The target is a protein from Eubacteriales that contains a phosphotransferase system EIIB component type 2/3 domain, and the sequence here may cover only that domain. The site is a patch of loops and helices, approached by an 86-residue minibinder. Each structure and each effect described below comes from computational prediction, with nothing measured in the laboratory.

Target sequence: MARAFKILSACGSGIATSSHVATSIRQGMADRGVNVEVRTCGVNEMSGLIDNVKPTIIVSTTSLESVRNVGDIKVMSGVPLLTGIGKNQFFDEMEGYLKSIS

Starting binder: GFKAIRVEPIKNEEGAPGRKFTIIDKNNEEYELLVFANMSFDELEFVLRELLRQLKKYFSDRDARRIVRIIRREARRYIREAKRRQ

Predicted structure:
């Protein structure tokens, strides 16, 4: 896989949660040989960043109901990366999806 | 049932402060939740709803709800105090 898949990590108001989630995603995908570029944002910035970044996956620890342009972009909950519960399943799902669209 | 909930300070890779809550069950298995100081209360509630759903796989409904209630109280207190310092 030569190009990096673009992942957008979103949180409600602070960046510390989405930064932790982003770091976990980078490490989990690196361990699996999947090249990703992870960008963090708050939910209030999402619509603009979706248009600019054109992410392949959105990972969120908050509701995205206020975001109008999510469209067909795959959405995953980042909560497994905060609890450790289902962390490997999260990485399996992300890896499987990214390889299926390669 | 659960035995205890332990709380300890953490920082993410960029130094942002948080708390790790560790839930210890009667078999000494551990479950955790990371909470960062800049989380909004709405984000905390979203995360706690998902934690409750997952805890119900390992605990009774009564115990899972009690665990989440304790963590909600302590996490909201932590976040409130951390934001007052800003």
């Amino acid at each position: 896989m030569a190009r990096a898949f673009k992942i957008l990590s979103a949180c409600g108001s602070g960046i510390a949660t989405s930064s932790h989630v982003a770091t976990s995603i980078r490490q989990g995908m690196a361990d699996r040989g999947v090249n990703v570029e992870v960008r963090t944002c708050g939910v209030n910035e999402m619509s603009g960043l979706i248009d600019n970044v054109k992410p392949t996956i959105i990972v969120s620890t908050t509701s995205l109901e206020s975001v109008r342009n999510v469209g067909d972009i795959k959405v995953m909950s980042g909560v497994p990366l905060l609890t450790g519960i289902g962390k490997n399943q999260f990485f399996d799902e992300m890896e499987g999806y990214l390889k299926s669209i390669s | 049932g659960f035995k205890a909930i332990r709380v300890e300070p953490i920082k993410n890779e960029e130094g942002a402060p948080g708390r790790k809550f560790t839930i210890i069950d009667k078999n000494n298995e551990e479950y955790e939740l990371l909470v960062f100081a800049n989380m909004s209360f709405d984000e905390l509630e979203f995360v706690l709803r998902e934690l409750l759903r997952q805890l119900k796989k390992y605990f009774s409904d009564r115990d899972a709800r009690r665990i989440v209630r304790i963590i909600r109280r302590e996490a909201r207190r932590y976040i409130r105090e951390a934001k007052r310092r800003q």

On the target, the site takes in the glycine-rich loop that follows C11, the helix bearing A16, T17 and H20, a polar stretch from T61 to S63, and a largely nonpolar one from V79 to I85. The binder meets it mainly with its third strand, its first helix and the loop between them. This starting design is the first baseline, and each variant is compared with the baseline current at the time.

The first variant combines F36W and N38A. The binder's F36, on the third strand, rests against target A16, T17 and H20, while N38, in the next loop, touches target G14 and makes a backbone hydrogen bond to S13. The pair scores below the baseline. No reliable bound arrangement emerges, so there are no new contacts to read. A bulkier ring or the loss of a polar side chain could be responsible.

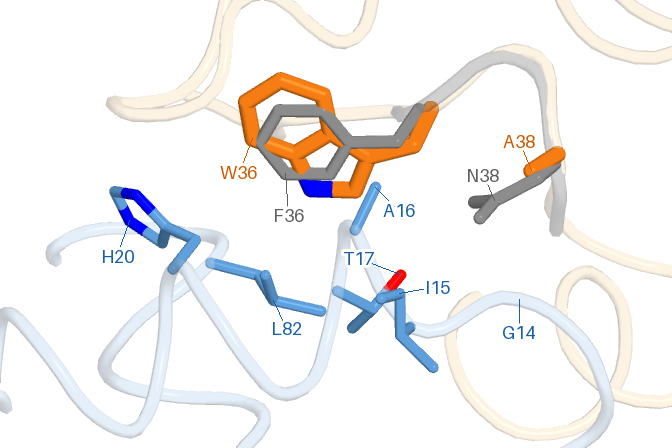
F36W and N38A near target G14, A16, T17 and H20, with old side chains in gray, new ones in orange and target residues in blue. Throughout, dashed lines are the polar contacts of just the one model drawn; the text follows the consensus of the predictions, so the two can differ.

E32K and L34A both alter the third strand. E32 lies against target T83, and L34 contacts target H20 and L82 while forming a backbone-to-backbone hydrogen bond with L82. Together the replacements are predicted to diminish binding, and the binder's placement becomes uncertain. Alanine may leave a gap where leucine fitted, though the charge reversal could also contribute.

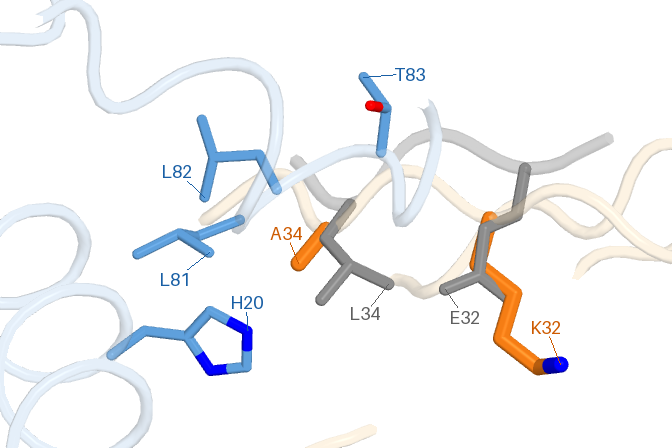
L34A and E32K beside target H20, L82 and T83.

Next come F36I and F46N. F36 covers target A16, T17 and H20, and F46, on the first helix, lies across target T61, T62, S63 and V79. This variant scores far below the baseline, again without a trustworthy model of the complex. Removing aromatic rings from separate parts of the interface may cost too much buried surface, but their shares are unknown.

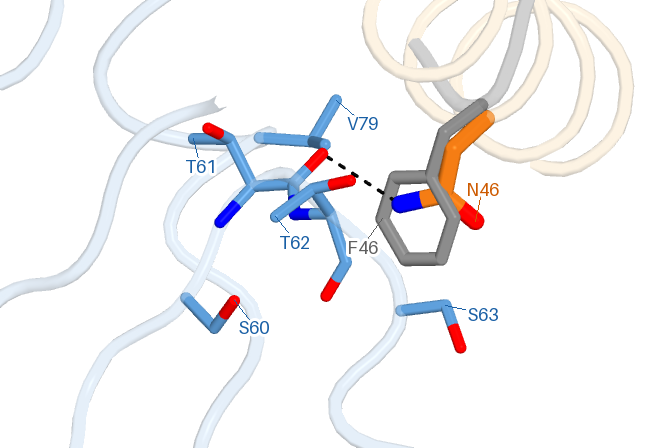
F46N with target T61, T62, S63 and V79.

L51F changes a leucine on the first helix that only grazes target T83. It is predicted to boost binding greatly and becomes the baseline. The phenylalanine settles against T83, and the binder's Q54 adds packing on T83 and a hydrogen bond to the backbone of target I85, while binder L33 loses contact with target L82. The larger side chain probably fills space that leucine left open and helps seat the helix.

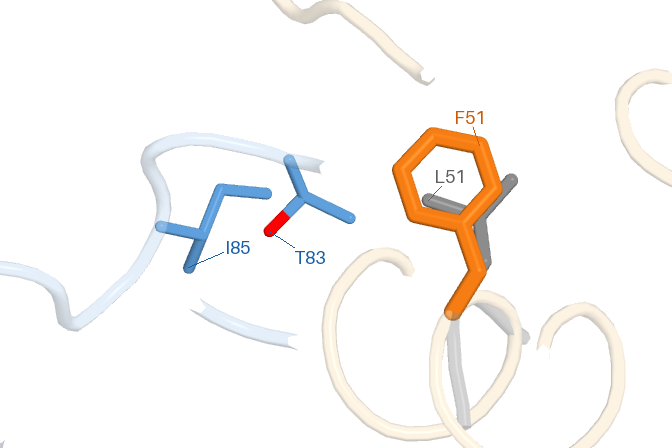
L51F next to target T83 and I85.

With F51 in place, the next variant makes E32R and N38D. E32 touches target T83, and N38 meets the target's loop at S13 and G14. The result scores above the baseline, and both replacements are kept. R32 stays against T83 and hydrogen-bonds to its backbone, despite the like charge of target K87 nearby. D38 retains the old contacts, packs on target A16 and hydrogen-bonds to the backbone of I15 and A16. Backbone NH groups at the start of a helix are good partners for a carboxylate, which makes D38 a plausible contributor, although neither replacement is tested alone.

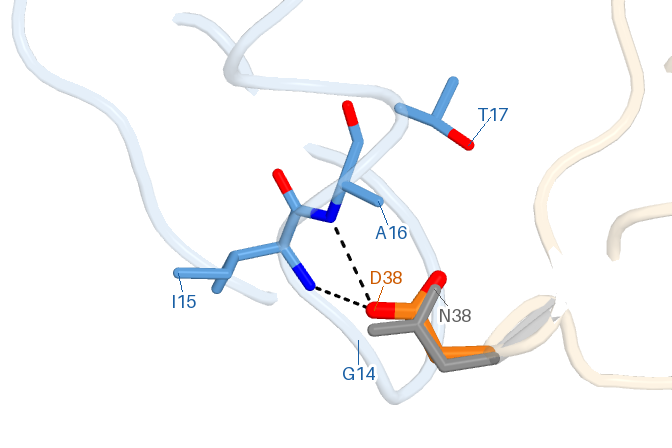
N38D with target G14, I15, A16 and T17.

Y58V replaces a tyrosine farther along the first helix, where it leans on target I85. The change is predicted to diminish binding. Valine makes no lasting contact with the target, presumably because it is too short to reach the isoleucine.

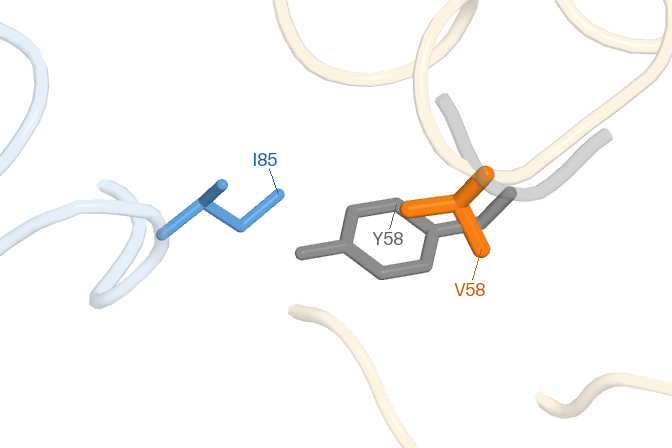
Y58V and target I85.

R32H is paired with F46A. R32 packs on and hydrogen-bonds to target T83, close to K87, while F46 spans target T61 to S63. The variant scores about level with the baseline, which stays as it is. H32 preserves the T83 contacts without the like-charge pairing, and A46 only brushes T61 and T62. Either the ring at 46 matters less than its contacts suggest, or histidine makes up for its loss.

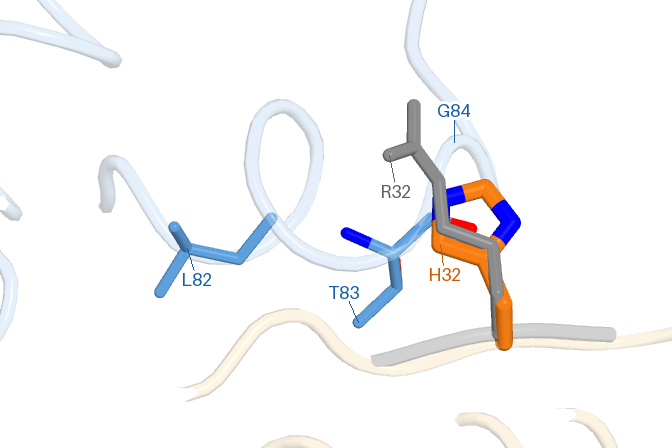
R32H beside target L82, T83 and G84.

E14Y and E43L follow. E14, in a binder loop, scarcely meets target S19. E43, on the first helix, sits against target C11 and G12 and hydrogen-bonds to T61 and the G12 backbone. A large drop in binding is predicted, and no dependable complex is found. Leucine cannot make the glutamate's side-chain hydrogen bonds, so E43L is the likelier cause, though the tyrosine cannot be cleared.

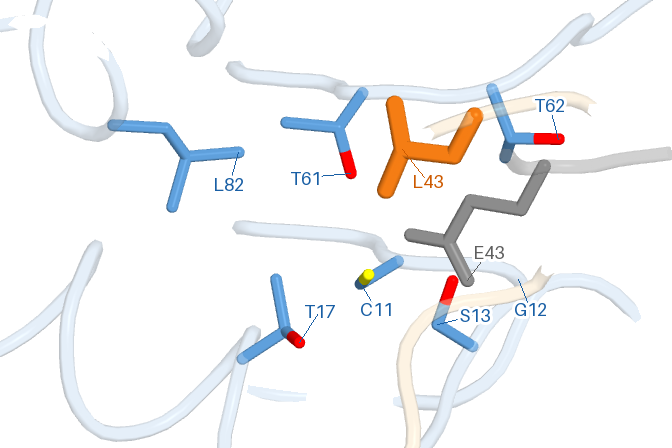
E43L among target C11, G12, S13, T17 and T61.

F51L returns leucine to the position where phenylalanine packs on target T83. It scores below the baseline. L51 makes only glancing contact with target T83 and I85, and the restored contact between binder L33 and target L82 evidently does not compensate. The replacement has now been made alone in both directions, and both comparisons favor the ring.

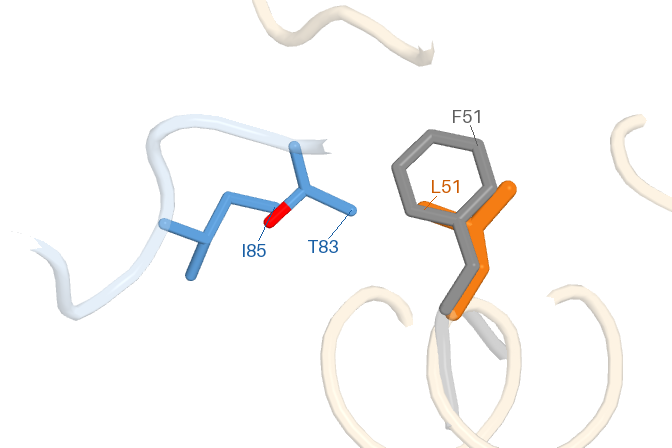
F51L near target T83 and I85.

In the next variant, L34G accompanies Y58F. L34 lies on target H20 and L82, and Y58 on target I85. The combination is predicted to diminish binding sharply. G34 keeps the backbone hydrogen bond to L82 but loses the packing, whereas F58 still reaches I85. Elsewhere, binder R32 stops packing on T83 and moves away from K87, and binder S40 gains a backbone hydrogen bond to target S13. The glycine is the stronger suspect, since it removes a nonpolar side chain and tends to loosen a strand.

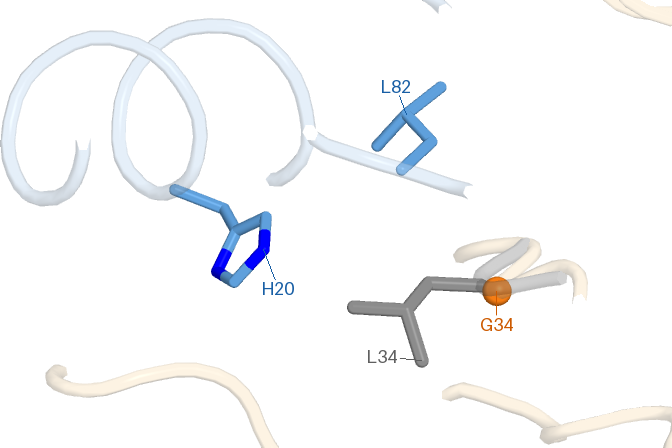
L34G with target H20 and L82.

F36W is now made alone, enlarging the ring that sits on target A16, T17 and H20. It scores far below the baseline. Tryptophan touches the same residues, so the contacts do not explain the loss. Its larger ring may simply fit this spot poorly.

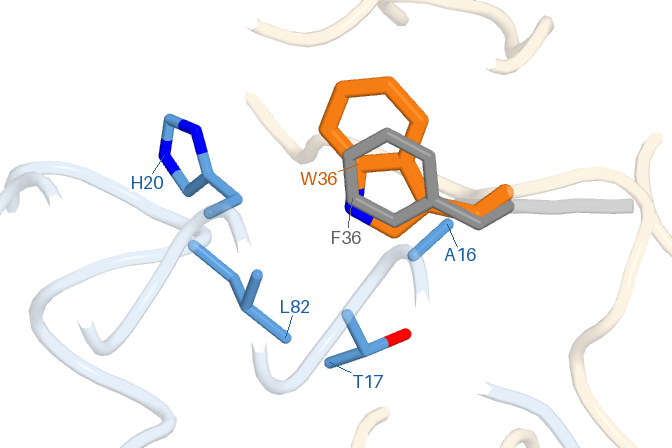
F36W against target A16, T17 and H20.

F46S and V47M change neighbors on the first helix, the former lying over target T61 to S63 and the latter against target V79 and L82. The prediction is for greatly diminished binding. S46 hardly reaches T61 and T62, while M47 keeps the valine's partners. Binder E43 loses its packing on target G12, although binder S40 and E50 gain hydrogen bonds to target S13 and S77, respectively. Since alanine at 46 was tolerated alongside R32H, the missing ring is an incomplete explanation. Methionine may crowd the interface, or serine may weaken the helix.

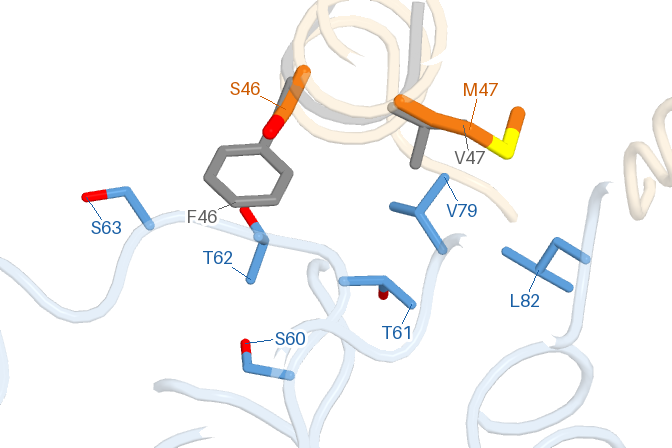
F46S and V47M with target T61, T62, S63, V79 and L82.

Another variant joins N12Y with L34F. N12, on the first strand, hydrogen-bonds to the backbone of target A16, and L34 contacts target H20 and L82. It scores far below the baseline. Y12 has no stable partner on the target, while F34 retains the leucine's contacts, backbone bond included. The lost hydrogen bond, the bulk of tyrosine or an awkward ring at 34 could each play a part.

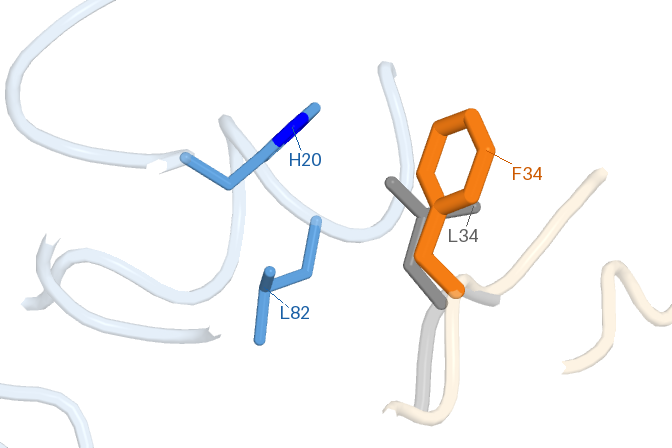
L34F beside target H20 and L82.

A16H and R32Y are tried together. The binder's A16, on the second strand, just grazes the target's own A16, and R32 contacts target T83 near K87. These replacements are predicted to boost binding, and both enter the baseline. H16 packs on target I15 and A16. Y32 spreads over target L82, T83 and G84, hydrogen-bonding to the G84 backbone, with no like charge facing K87. Each ring covers more of the target, a likely source of the gain, but the credit cannot be divided.

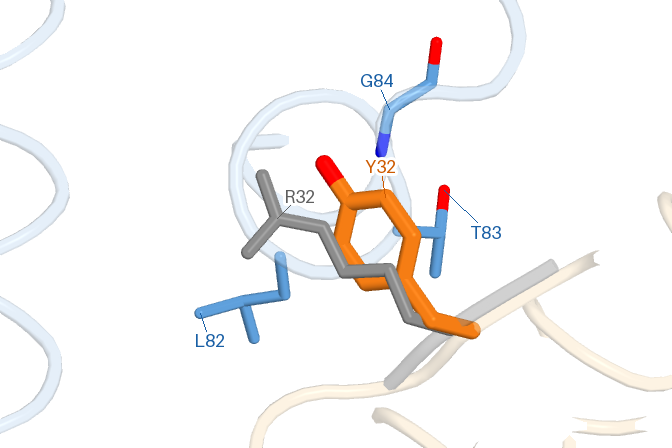
R32Y with target L82, T83 and G84.

Y32F removes the hydroxyl from the tyrosine that lies on target L82 to G84 and hydrogen-bonds to G84. Predicted binding is essentially unchanged, and tyrosine stays. Phenylalanine keeps the packing without the hydrogen bond, which suggests that this bond adds little.

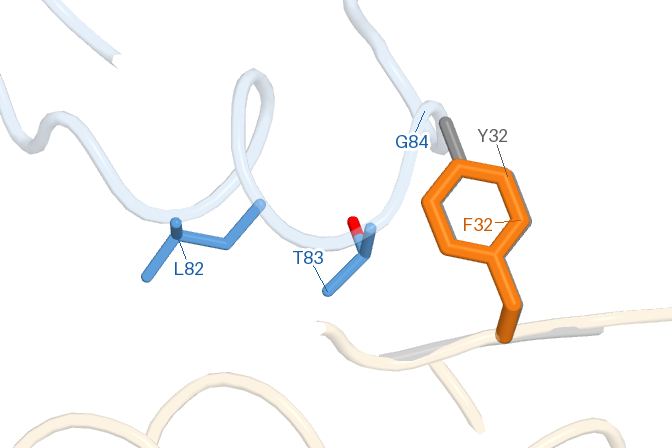
Y32F next to target L82, T83 and G84.

Y32H is then combined with F46Y, changing the rings over target L82 to G84 and T61 to S63, respectively. The variant scores on a par with the baseline and is not adopted. H32 draws back to T83, packing on it and bonding to its backbone, while Y46 keeps the phenylalanine's contacts. The polar surface under position 46 seems to accept a hydroxyl without clearly rewarding it.

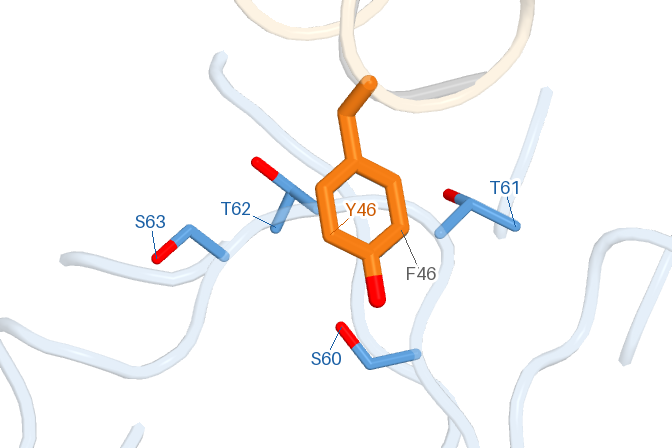
F46Y over target T61, T62 and S63.

N12S is also paired with Y32H. N12 supplies a hydrogen bond to the backbone of target A16, and Y32 covers target L82 to G84. Little change in binding is predicted, so the baseline holds. S12 has no persistent target contact, and H32 again engages T83. The N12 bond thus appears dispensable, making its loss a weak explanation for the earlier drop with N12Y and L34F.

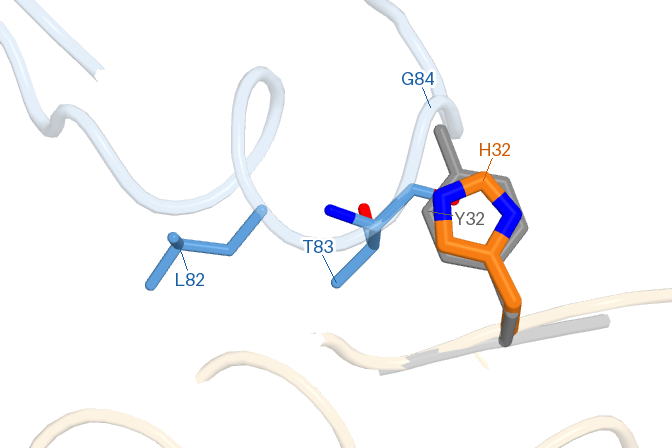
Y32H near target L82, T83 and G84.

F36I is made with E50L. F36 rests on target A16, T17 and H20, and E50, on the first helix, on target V79. This pair scores far below the baseline. L50 still touches V79, but I36 holds only A16. Binder H16, Y32 and M39 lose their packing on target I15, L82 and T17, respectively, while binder Y31 picks up target I85. Isoleucine probably cannot replace the ring's broad face, and the binder seems to shift, though E50L may share the blame.

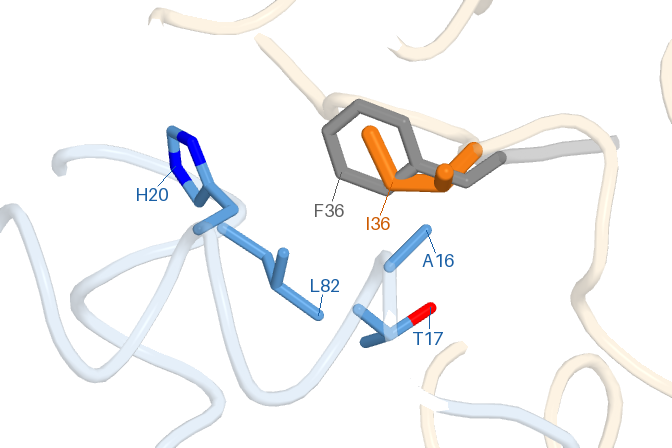
F36I with target A16, T17, H20 and L82.

The best design overall is the baseline reached with A16H and R32Y. Relative to the start it carries A16H, E32Y, N38D and L51F, scores far higher, and has a confidently predicted interface.

Final binder: GFKAIRVEPIKNEEGHPGRKFTIIDKNNEEYYLLVFADMSFDELEFVLREFLRQLKKYFSDRDARRIVRIIRREARRYIREAKRRQ

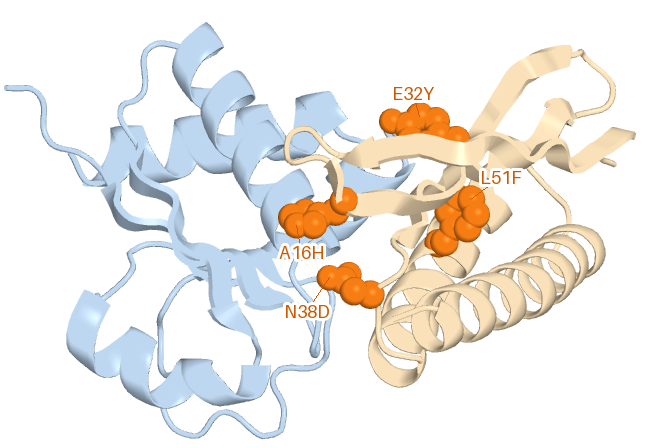
The whole final complex, with the target in pale blue, the binder in pale orange and side chains that differ from the start as orange spheres.

Against this target, the predictions favor a nonpolar center with carboxylates facing the glycine-rich loop. The firmest preferences, each isolated by a single replacement, are phenylalanine over leucine at binder position 51 against target T83, phenylalanine over tryptophan at 36 against target A16, T17 and H20, and tyrosine over valine at 58 to reach target I85. Paired replacements give more tentative support to binder L34 on target H20 and L82, a compact V47 by target V79 and L82, E43 bonding to target G12 and T61, D38 at the backbone of target I15 and A16, and H16 over those same residues.

There is more freedom at binder position 32, where tyrosine, phenylalanine and histidine fare similarly, and apparently at 12 and 46, where serine and tyrosine, respectively, are tolerated. The changes to avoid, as modelled, are shrinking the rings at 51 and 58, moving to larger or smaller side chains at 34 and 36, and giving up the polar group at 43.